The surface that the binder covers is a mostly greasy patch made from the target's first residues, the loop that follows its first helix, and a later loop that carries a negative charge. The target is a HIT family hydrolase from the Bacteroidota/Chlorobiota group, and the sequence shown may be one domain of it. The binder is a 73-residue minibinder that meets this patch mainly with its strands.

Target sequence: MSSIFTKIINGEIPCHKVAETEHYFAFLDIAPFVEAHTLVIPKREVDYIFDLTDEELSGLICFAKRVAKAIEEVTGCPRMALAVMGLEVPHAHIHLGPIRSEGDFRPENRAKTPPTSDELAETARKIRSVYERDNR
Starting binder sequence: QRSYSSSNGANGYYIQFHRGRANLAFFDKEKGVILAYRSVPLEEALEVLEEFRPRLTPEVYEEAKRVIEEELQ

Folding the sequences together gives this model.
Amino acid sequence: MSSIFTKIINGEIPCHKVAETEHYFAFLDIAPFVEAHTLVIPKREVDYIFDLTDEELSGLICFAKRVAKAIEEVTGCPRMALAVMGLEVPHAHIHLGPIRSEGDFRPENRAKTPPTSDELAETARKIRSVYERDNR
Amino acid sequence: QRSYSSSNGANGYYIQFHRGRANLAFFDKEKGVILAYRSVPLEEALEVLEEFRPRLTPEVYEEAKRVIEEELQ
Repeated sequence: MSSIFTKIINGEIPCHKVAETEHYFAFLDIAPFVEAHTLVIPKREVDYIFDLTDEELSGLICFAKRVAKAIEEVTGCPRMALAVMGLEVPHAHIHLGPIRSEGDFRPENRAKTPPTSDELAETARKIRSVYERDNR
Repeated sequence: QRSYSSSNGANGYYIQFHRGRANLAFFDKEKGVILAYRSVPLEEALEVLEEFRPRLTPEVYEEAKRVIEEELQ
């Protein structure tokens, strides 16, 4: 059966994709905690991130690192935050977000006025361009 | 663990009911725009639908409403 994230991976629900490999997928959150907030997910639908095999989990985190480096370049942030929560959507996902202070990347910061689709598309284009340049 | 969808390109929805929650997406596949993605307790799903009603076609709104009401009953 399919989570909403599986529908996004399959192109049945649109998203702002930033990177994809055979086993992993990354796209922008549309209600971000911070600018360029990105979700990094395995294509295999597993509810709980710690139910992934060690191989899957290792690959997921390494893919997240590559995505994080692209976001870091695009945003110029001093650090990238990484967080796992996962009670809402039953599909394992890692949150990535550029931060300048420790309080920047919290669920409570979710934007009351989310970015427009055009803004998200431009952000995704920039991140995708850097990712593809560096991970050919 | 049940899911429902309808899409013809201009507006669409996907709703998954899982363990007392509703995971809702409303979108325009033709324009490549996601309008909403929300995960809420099932009893809040109609409120979320009404929040996005002005941005949905009548057909998508009515289908989504029927699906949620059936799950609540």

Nothing here was tested in the laboratory; the structures are computed, and every effect on binding is a model's prediction.

In the starting model, binder Tyr14 and Tyr37 both reach target Ile4, near the start of the target chain. Binder Phe27 lies against target Ile13 and Pro14, binder Ile34 against target Ile30, and binder His18 against target Pro90. Binder Ser39 hydrogen-bonds to the backbone of target Glu88. The starting design is the first running best, and each variant below is compared with the running best of its moment.

What happens when two strand tyrosines of the binder shrink together, tyrosine 14 to asparagine and tyrosine 37 to alanine?

Result: the pair is predicted to be neutral, and the running best stays. Tyr14 touched target Ile4, Lys7 and Ile13 and hydrogen-bonded to the backbone of Ser2; Asn14 keeps only Lys7 and Ile13. Ala37 keeps Ile30 but loses Ile4, Phe5 and Val89. Elsewhere, binder Gln16 now covers target Ile4 and binder Ser3 hydrogen-bonds to target Lys7, which may offset the losses.

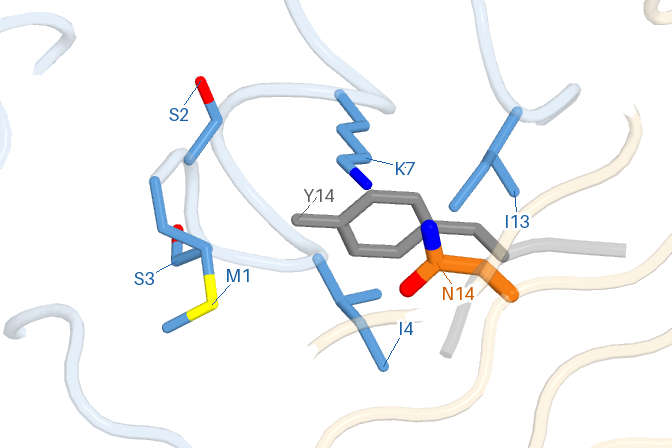
Tyrosine 14 to asparagine in the binder (old side chain gray, new one orange), with target residues in blue, including Ser2, Ile4, Lys7 and Ile13. Only one of the repeated predictions is pictured each time, with dashes for its possible hydrogen bonds; the text goes by what most predictions agree on, which may be fewer bonds.

What if tyrosine 14 to glutamine is paired with isoleucine 34 to tyrosine, on neighboring parts of the binder's sheet?

Result: predicted affinity falls a long way, so the running best is unchanged. Before the mutations, Tyr14 held target Ser2, Ile4, Lys7 and Ile13, while Ile34 rested on target Ile30. The model cannot place the variant on the target with confidence, so there are no new contacts to compare. The two mutations came together, and the loss cannot be assigned to either.

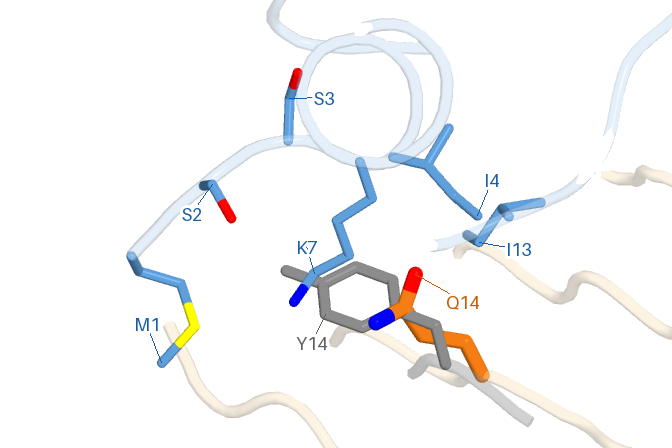
Tyrosine 14 to glutamine in the binder, shown with target residues including Ser2, Ile4, Lys7 and Ile13.

Strand 3 of the binder takes two mutations next: arginine 21 to asparagine and phenylalanine 27 to threonine. How does the variant fare?

Result: the combination is predicted to be strongly deleterious, and it is not carried forward. Phe27 had been lying against target Ile13 and Pro14, whereas Arg21 made only slight contact with target Leu87 and Glu88. Again the variant has no trustworthy placement. A likely contributor is the swap of a large greasy ring for a small, partly polar side chain at 27, though the loss of Arg21 is not ruled out.

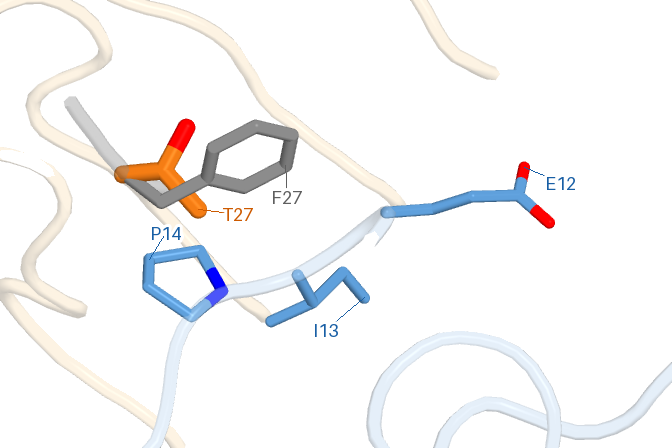
Phenylalanine 27 to threonine in the binder, beside target residues Glu12, Ile13 and Pro14.

Now histidine 18 to phenylalanine, on strand 2, joins isoleucine 34 to proline, on strand 4. Does the running best change?

Result: yes; predicted affinity rises, and this variant becomes the running best. Phe18 still covers target Pro90, as His18 did. Pro34 keeps target Ile30 and adds Pro14, Cys15 and His16. Binder Tyr37 also resettles, giving up target Ile4 and Val89 for Ile8, Phe27 and a hydrogen bond to the backbone of Pro14. The wider nonpolar contact around 34 may help, but the two mutations were not separated.

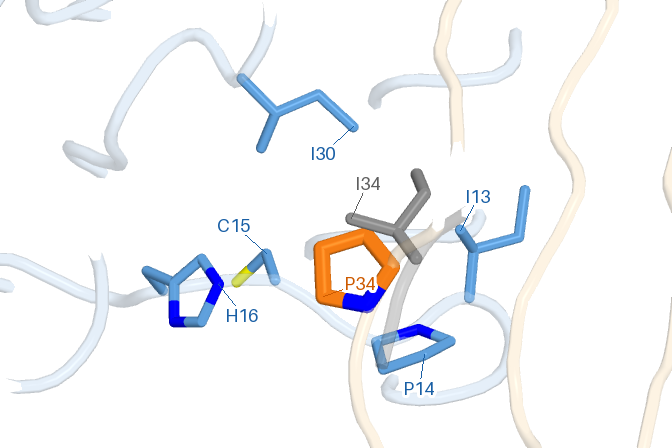
Isoleucine 34 to proline in the binder, with target residues Ile13, Pro14, Cys15, His16 and Ile30.

With Phe18 and Pro34 in place, what do asparagine 23 to phenylalanine and arginine 38 to lysine do?

Result: this pair is predicted to be deleterious, and the running best holds. Asn23 touched target Ile4 and hydrogen-bonded to the backbone of Glu88; Phe23 keeps Ile4, gains Val89 and loses that hydrogen bond. Position 38 has no lasting contact with the target before or after. Binder Ala25 loses target Ile13, while the backbone of Pro34 gains a hydrogen bond to target Ser117. A ring at 23 may simply be too bulky.

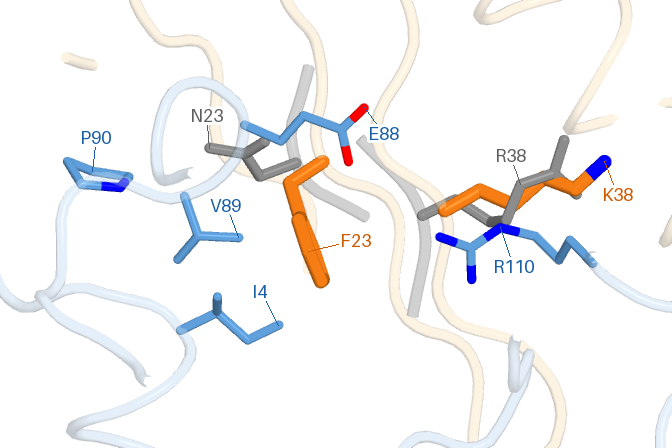
Asparagine 23 to phenylalanine and arginine 38 to lysine in the binder, with target residues including Ile4, Glu88, Val89 and Arg110.

What does the hydroxyl of Tyr14 contribute? The variant tyrosine 14 to phenylalanine removes it and little else.

Result: the mutation is predicted to be neutral, and Tyr14 stays in the running best. Phe14 still covers target Ile4, Lys7 and Ile13 and adds Ser3, but the hydrogen bond to the backbone of Ser2 is gone. Nearby, binder Tyr37 regains target Ile4 as binder Asn23 lets go of it. The inference is that this hydrogen bond is worth little in this setting.

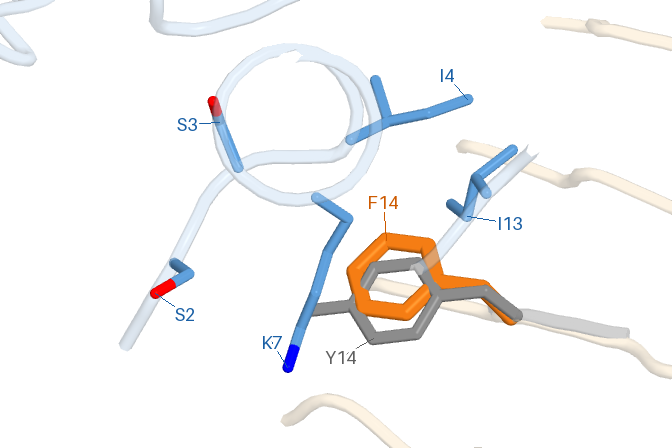
Tyrosine 14 to phenylalanine in the binder, with target residues Ser2, Ser3, Ile4, Lys7 and Ile13.

Two conservative-looking mutations come next: arginine 19 to lysine, in a loop, and phenylalanine 27 to methionine, on strand 3. Are they as mild as they look?

Result: no; predicted affinity drops sharply, and the running best remains. Arg19 had formed a salt bridge with target Asp47, and Lys19, though still positive, makes no lasting contact. Met27 keeps target Ile13 and Pro14, but binder Tyr37 loses target Phe27. The lost salt bridge is one plausible cause, the lost aromatic ring another, and the pair does not separate them.

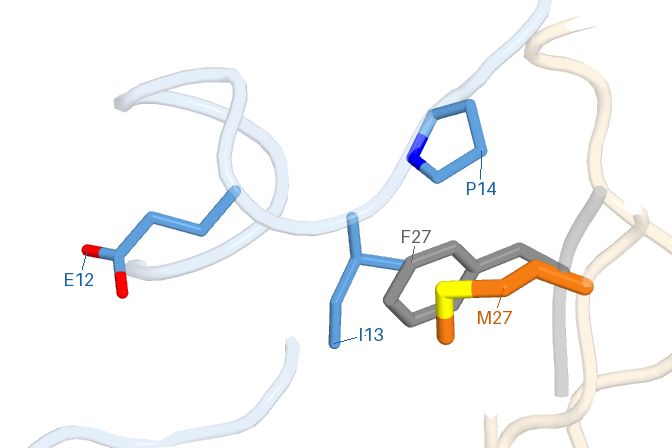
Phenylalanine 27 to methionine in the binder, with target residues Glu12, Ile13 and Pro14.

How does the running best respond to asparagine 23 to lysine, on strand 3, together with leucine 35 to proline, on strand 4?

Result: the double mutation is predicted to be heavily deleterious, so it is dropped. Asn23 had touched target Ile4 and bonded to the backbone of Glu88, while Leu35 only grazed target Ile30. No reliable placement of the variant emerges. A positive charge beside greasy Ile4 may be costly, but proline at 35 could equally be responsible.

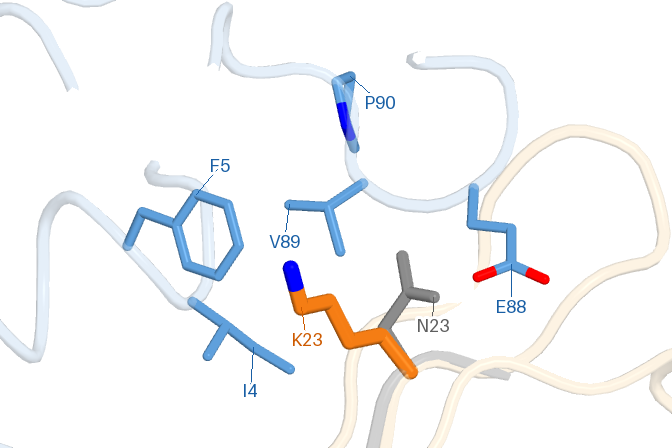
Asparagine 23 to lysine in the binder, laid onto the earlier design's pose, with target residues including Ile4, Phe5, Glu88 and Val89.

What follows from glutamine 16 to glutamate and tyrosine 37 to methionine, on strands 2 and 4?

Result: no clear change in predicted affinity, and the running best stands. Gln16 had only light contact around the target's first residues and Pro90; Glu16 hydrogen-bonds to the backbone of Ile4. Met37 holds target Ile4, Ile8 and Ile30 but gives up Phe27 and the hydrogen bond to the backbone of Pro14. Methionine is also nonpolar, which may be why much of the contact survives.

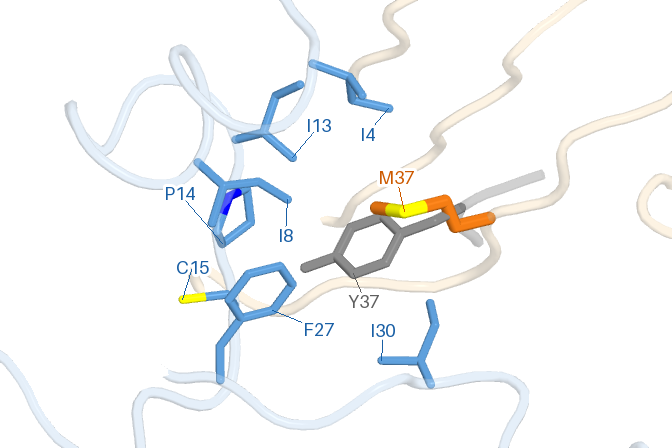
Tyrosine 37 to methionine in the binder, with target residues including Ile4, Ile8, Pro14, Phe27 and Ile30.

Position 23 is now tested alone. What does asparagine 23 to valine do?

Result: the mutation is predicted to be highly beneficial, and Val23 enters the running best. It keeps target Ile4 and loses the hydrogen bond to the backbone of Glu88. Around it, binder Tyr14 adds target Ser3 and a hydrogen bond to the backbone of Ile4, and binder Tyr37 reaches Ile4 too. A compact, nonpolar side chain probably suits the greasy neighbor better than a polar one.

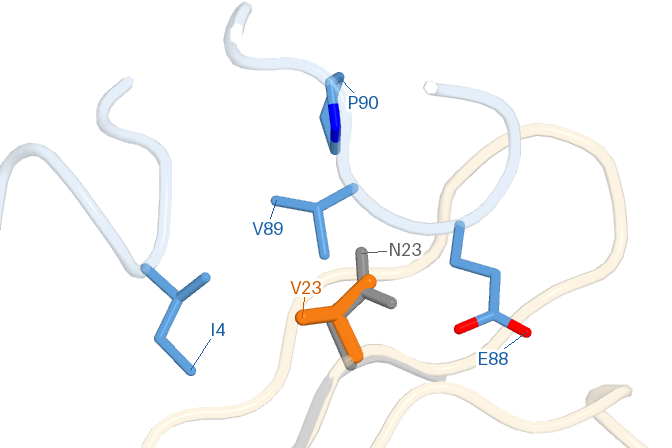
Asparagine 23 to valine in the binder, with target residues Ile4, Glu88, Val89 and Pro90.

Against this new running best, can position 14 do without a side chain? The variant is tyrosine 14 to glycine.

Result: predicted affinity falls, and Tyr14 is kept. Tyr14 had covered target Ser3, Ile4, Lys7 and Ile13 and hydrogen-bonded to the backbones of Ser2 and Ile4; Gly14 leaves only faint contact with Ile4 and Ile13. Binder Gln16 and Ser3 pick up hydrogen bonds to the backbones of target Ile4 and Ser2, respectively, but binder Arg21 loses its salt bridge with target Glu88. With no side chain, glycine has little to cover the patch with.

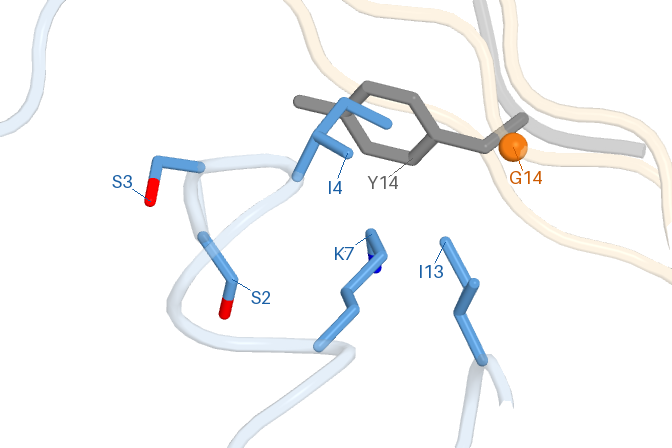
Tyrosine 14 to glycine in the binder, with target residues Ser2, Ser3, Ile4, Lys7 and Ile13.

Glutamine 16 to glutamate returns, this time alone. What does it do to the running best?

Result: by itself, the mutation is predicted to be deleterious, and Gln16 stays. Gln16 rested on target Met1, and Glu16 has only glancing contacts. Binder Tyr14 loses target Ser3 and both backbone hydrogen bonds, and binder Arg38 comes near target Arg110, a like charge. The same mutation was neutral beside Met37 in an earlier background, so its effect seems to depend on context.

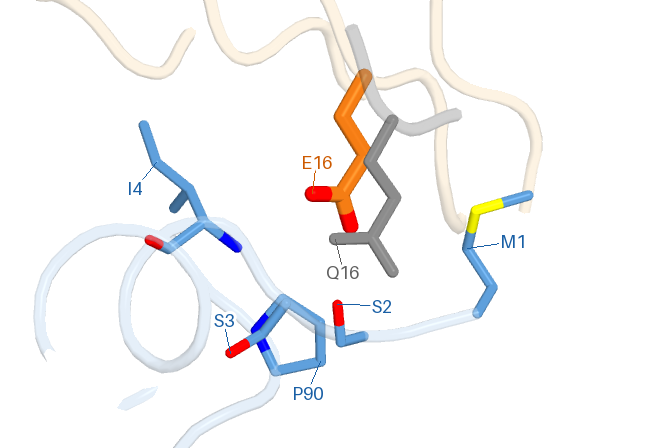
Glutamine 16 to glutamate in the binder, with target residues Met1, Ser2, Ser3, Ile4 and Pro90.

Would a larger side chain at the center of strand 3 help? The variant is alanine 25 to phenylalanine.

Result: no; it is predicted to be severely deleterious, and Ala25 remains. Both side chains touch target Ile4 and Ile13, so the direct contacts do not explain the fall. Binder Tyr14 loses target Ser3 and its hydrogen bond to the backbone of Ile4, and binder Arg21 no longer lies against Glu88. The inference is that the ring is too large for this spot and disturbs its neighbors.

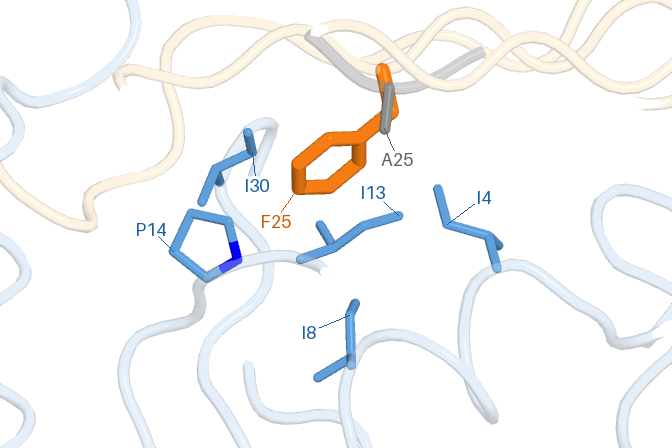
Alanine 25 to phenylalanine in the binder, with target residues including Ile4, Ile8, Ile13 and Pro14.

What if phenylalanine 18 to valine trims one greasy contact while phenylalanine 27 to tryptophan enlarges another?

Result: the pair is predicted to be beneficial and becomes the running best. Val18 still covers target Pro90, and Trp27 still covers target Ile13 and Pro14. The one listed gain is binder Val33 against target Ser117. Tryptophan's broader aromatic surface may help, but the contacts barely differ and the pair was not split.

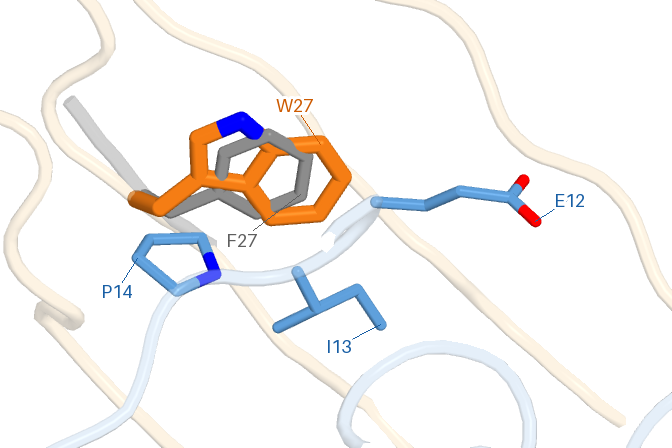
Phenylalanine 27 to tryptophan in the binder, with target residues Glu12, Ile13 and Pro14.

Serine 5 to threonine, on strand 1, now accompanies tyrosine 37 to histidine, on strand 4. What is the effect?

Result: predicted affinity declines, and the running best is kept. His37 retains target Ile4, Ile8, Ile30 and the hydrogen bond to the backbone of Pro14, but exchanges Phe27 for Cys15. Ser5 had only faint contact with target Lys7, and Thr5 has none that lasts. Histidine's smaller, more polar ring may fit this greasy pocket less well.

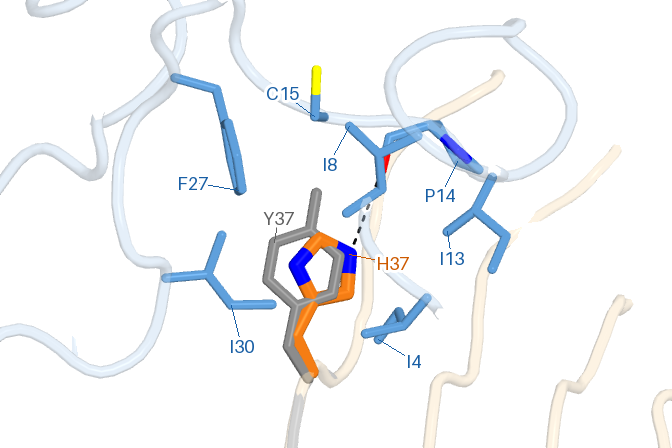
Tyrosine 37 to histidine in the binder, with target residues including Ile4, Ile8, Pro14, Cys15 and Phe27.

Finally, what does a full positive charge do at the same position, with tyrosine 37 to arginine alone?

Result: the mutation is predicted to be strongly deleterious, and Tyr37 stays. Arg37 gains a salt bridge with target Asp29 and touches Phe5, but loses Ile8, Phe27 and the hydrogen bond to the backbone of Pro14. Binder Ala25 also loses target Ile13. The new salt bridge apparently does not repay placing a charge among greasy residues.

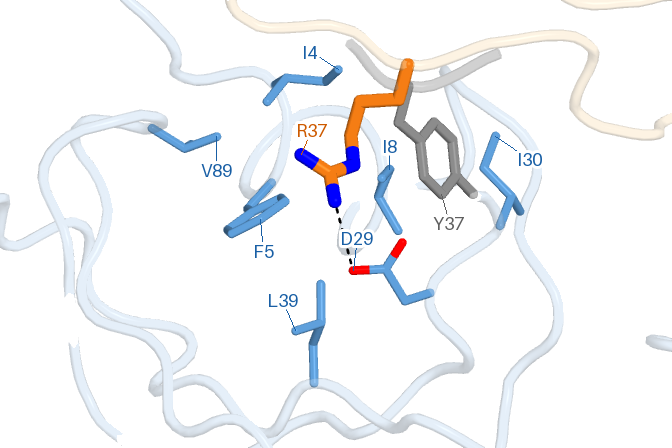
Tyrosine 37 to arginine in the binder, with target residues including Ile4, Phe5, Ile8, Asp29 and Ile30.

The overall best is therefore the last running best, which differs from the start by Val18, Val23, Trp27 and Pro34. Its predicted affinity is far above that of the starting design, and its interface is modeled with confidence.

Final binder sequence: QRSYSSSNGANGYYIQFVRGRAVLAFWDKEKGVPLAYRSVPLEEALEVLEEFRPRLTPEVYEEAKRVIEEELQ

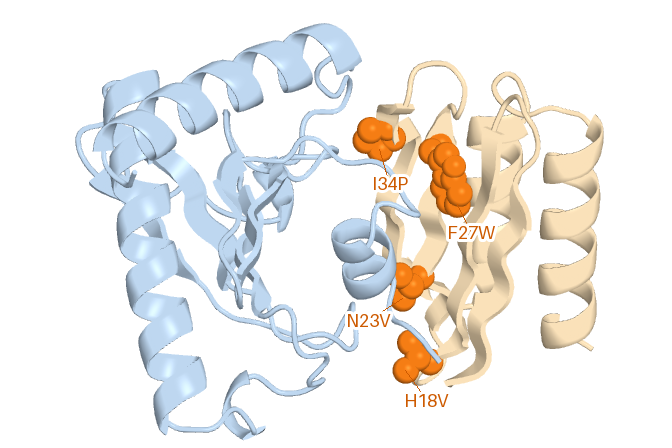
The whole final complex, with the target pale blue, the binder pale orange, and the side chains that differ from the start as orange spheres.

What does this target want from a binder? The predictions favor a greasy surface with a few well-placed polar contacts. The clearest lesson is at binder position 23, beside target Ile4: compact, nonpolar valine is favored over asparagine, while phenylalanine and lysine did worse in pairs. Position 25 should stay small. Position 14 needs a side chain, and tyrosine or phenylalanine serves about equally well in the background where they were compared.

Position 27 seems to want a large aromatic group against target Ile13 and Pro14, and position 34 seems to suit proline, but both rest on paired mutations. Position 18 accepts a nonpolar side chain over target Pro90. At 37, tyrosine is the safest choice: arginine is clearly disfavored, histidine did worse in a pair, and alanine and methionine were neutral only in pairs on earlier backgrounds.

At the charged edges, the final model pairs binder Arg19 with target Asp47 and binder Arg21 with target Glu88. Keeping both is prudent, though neither was tested alone. What to avoid is charge in the greasy center, bulk at 25, and an empty position 14.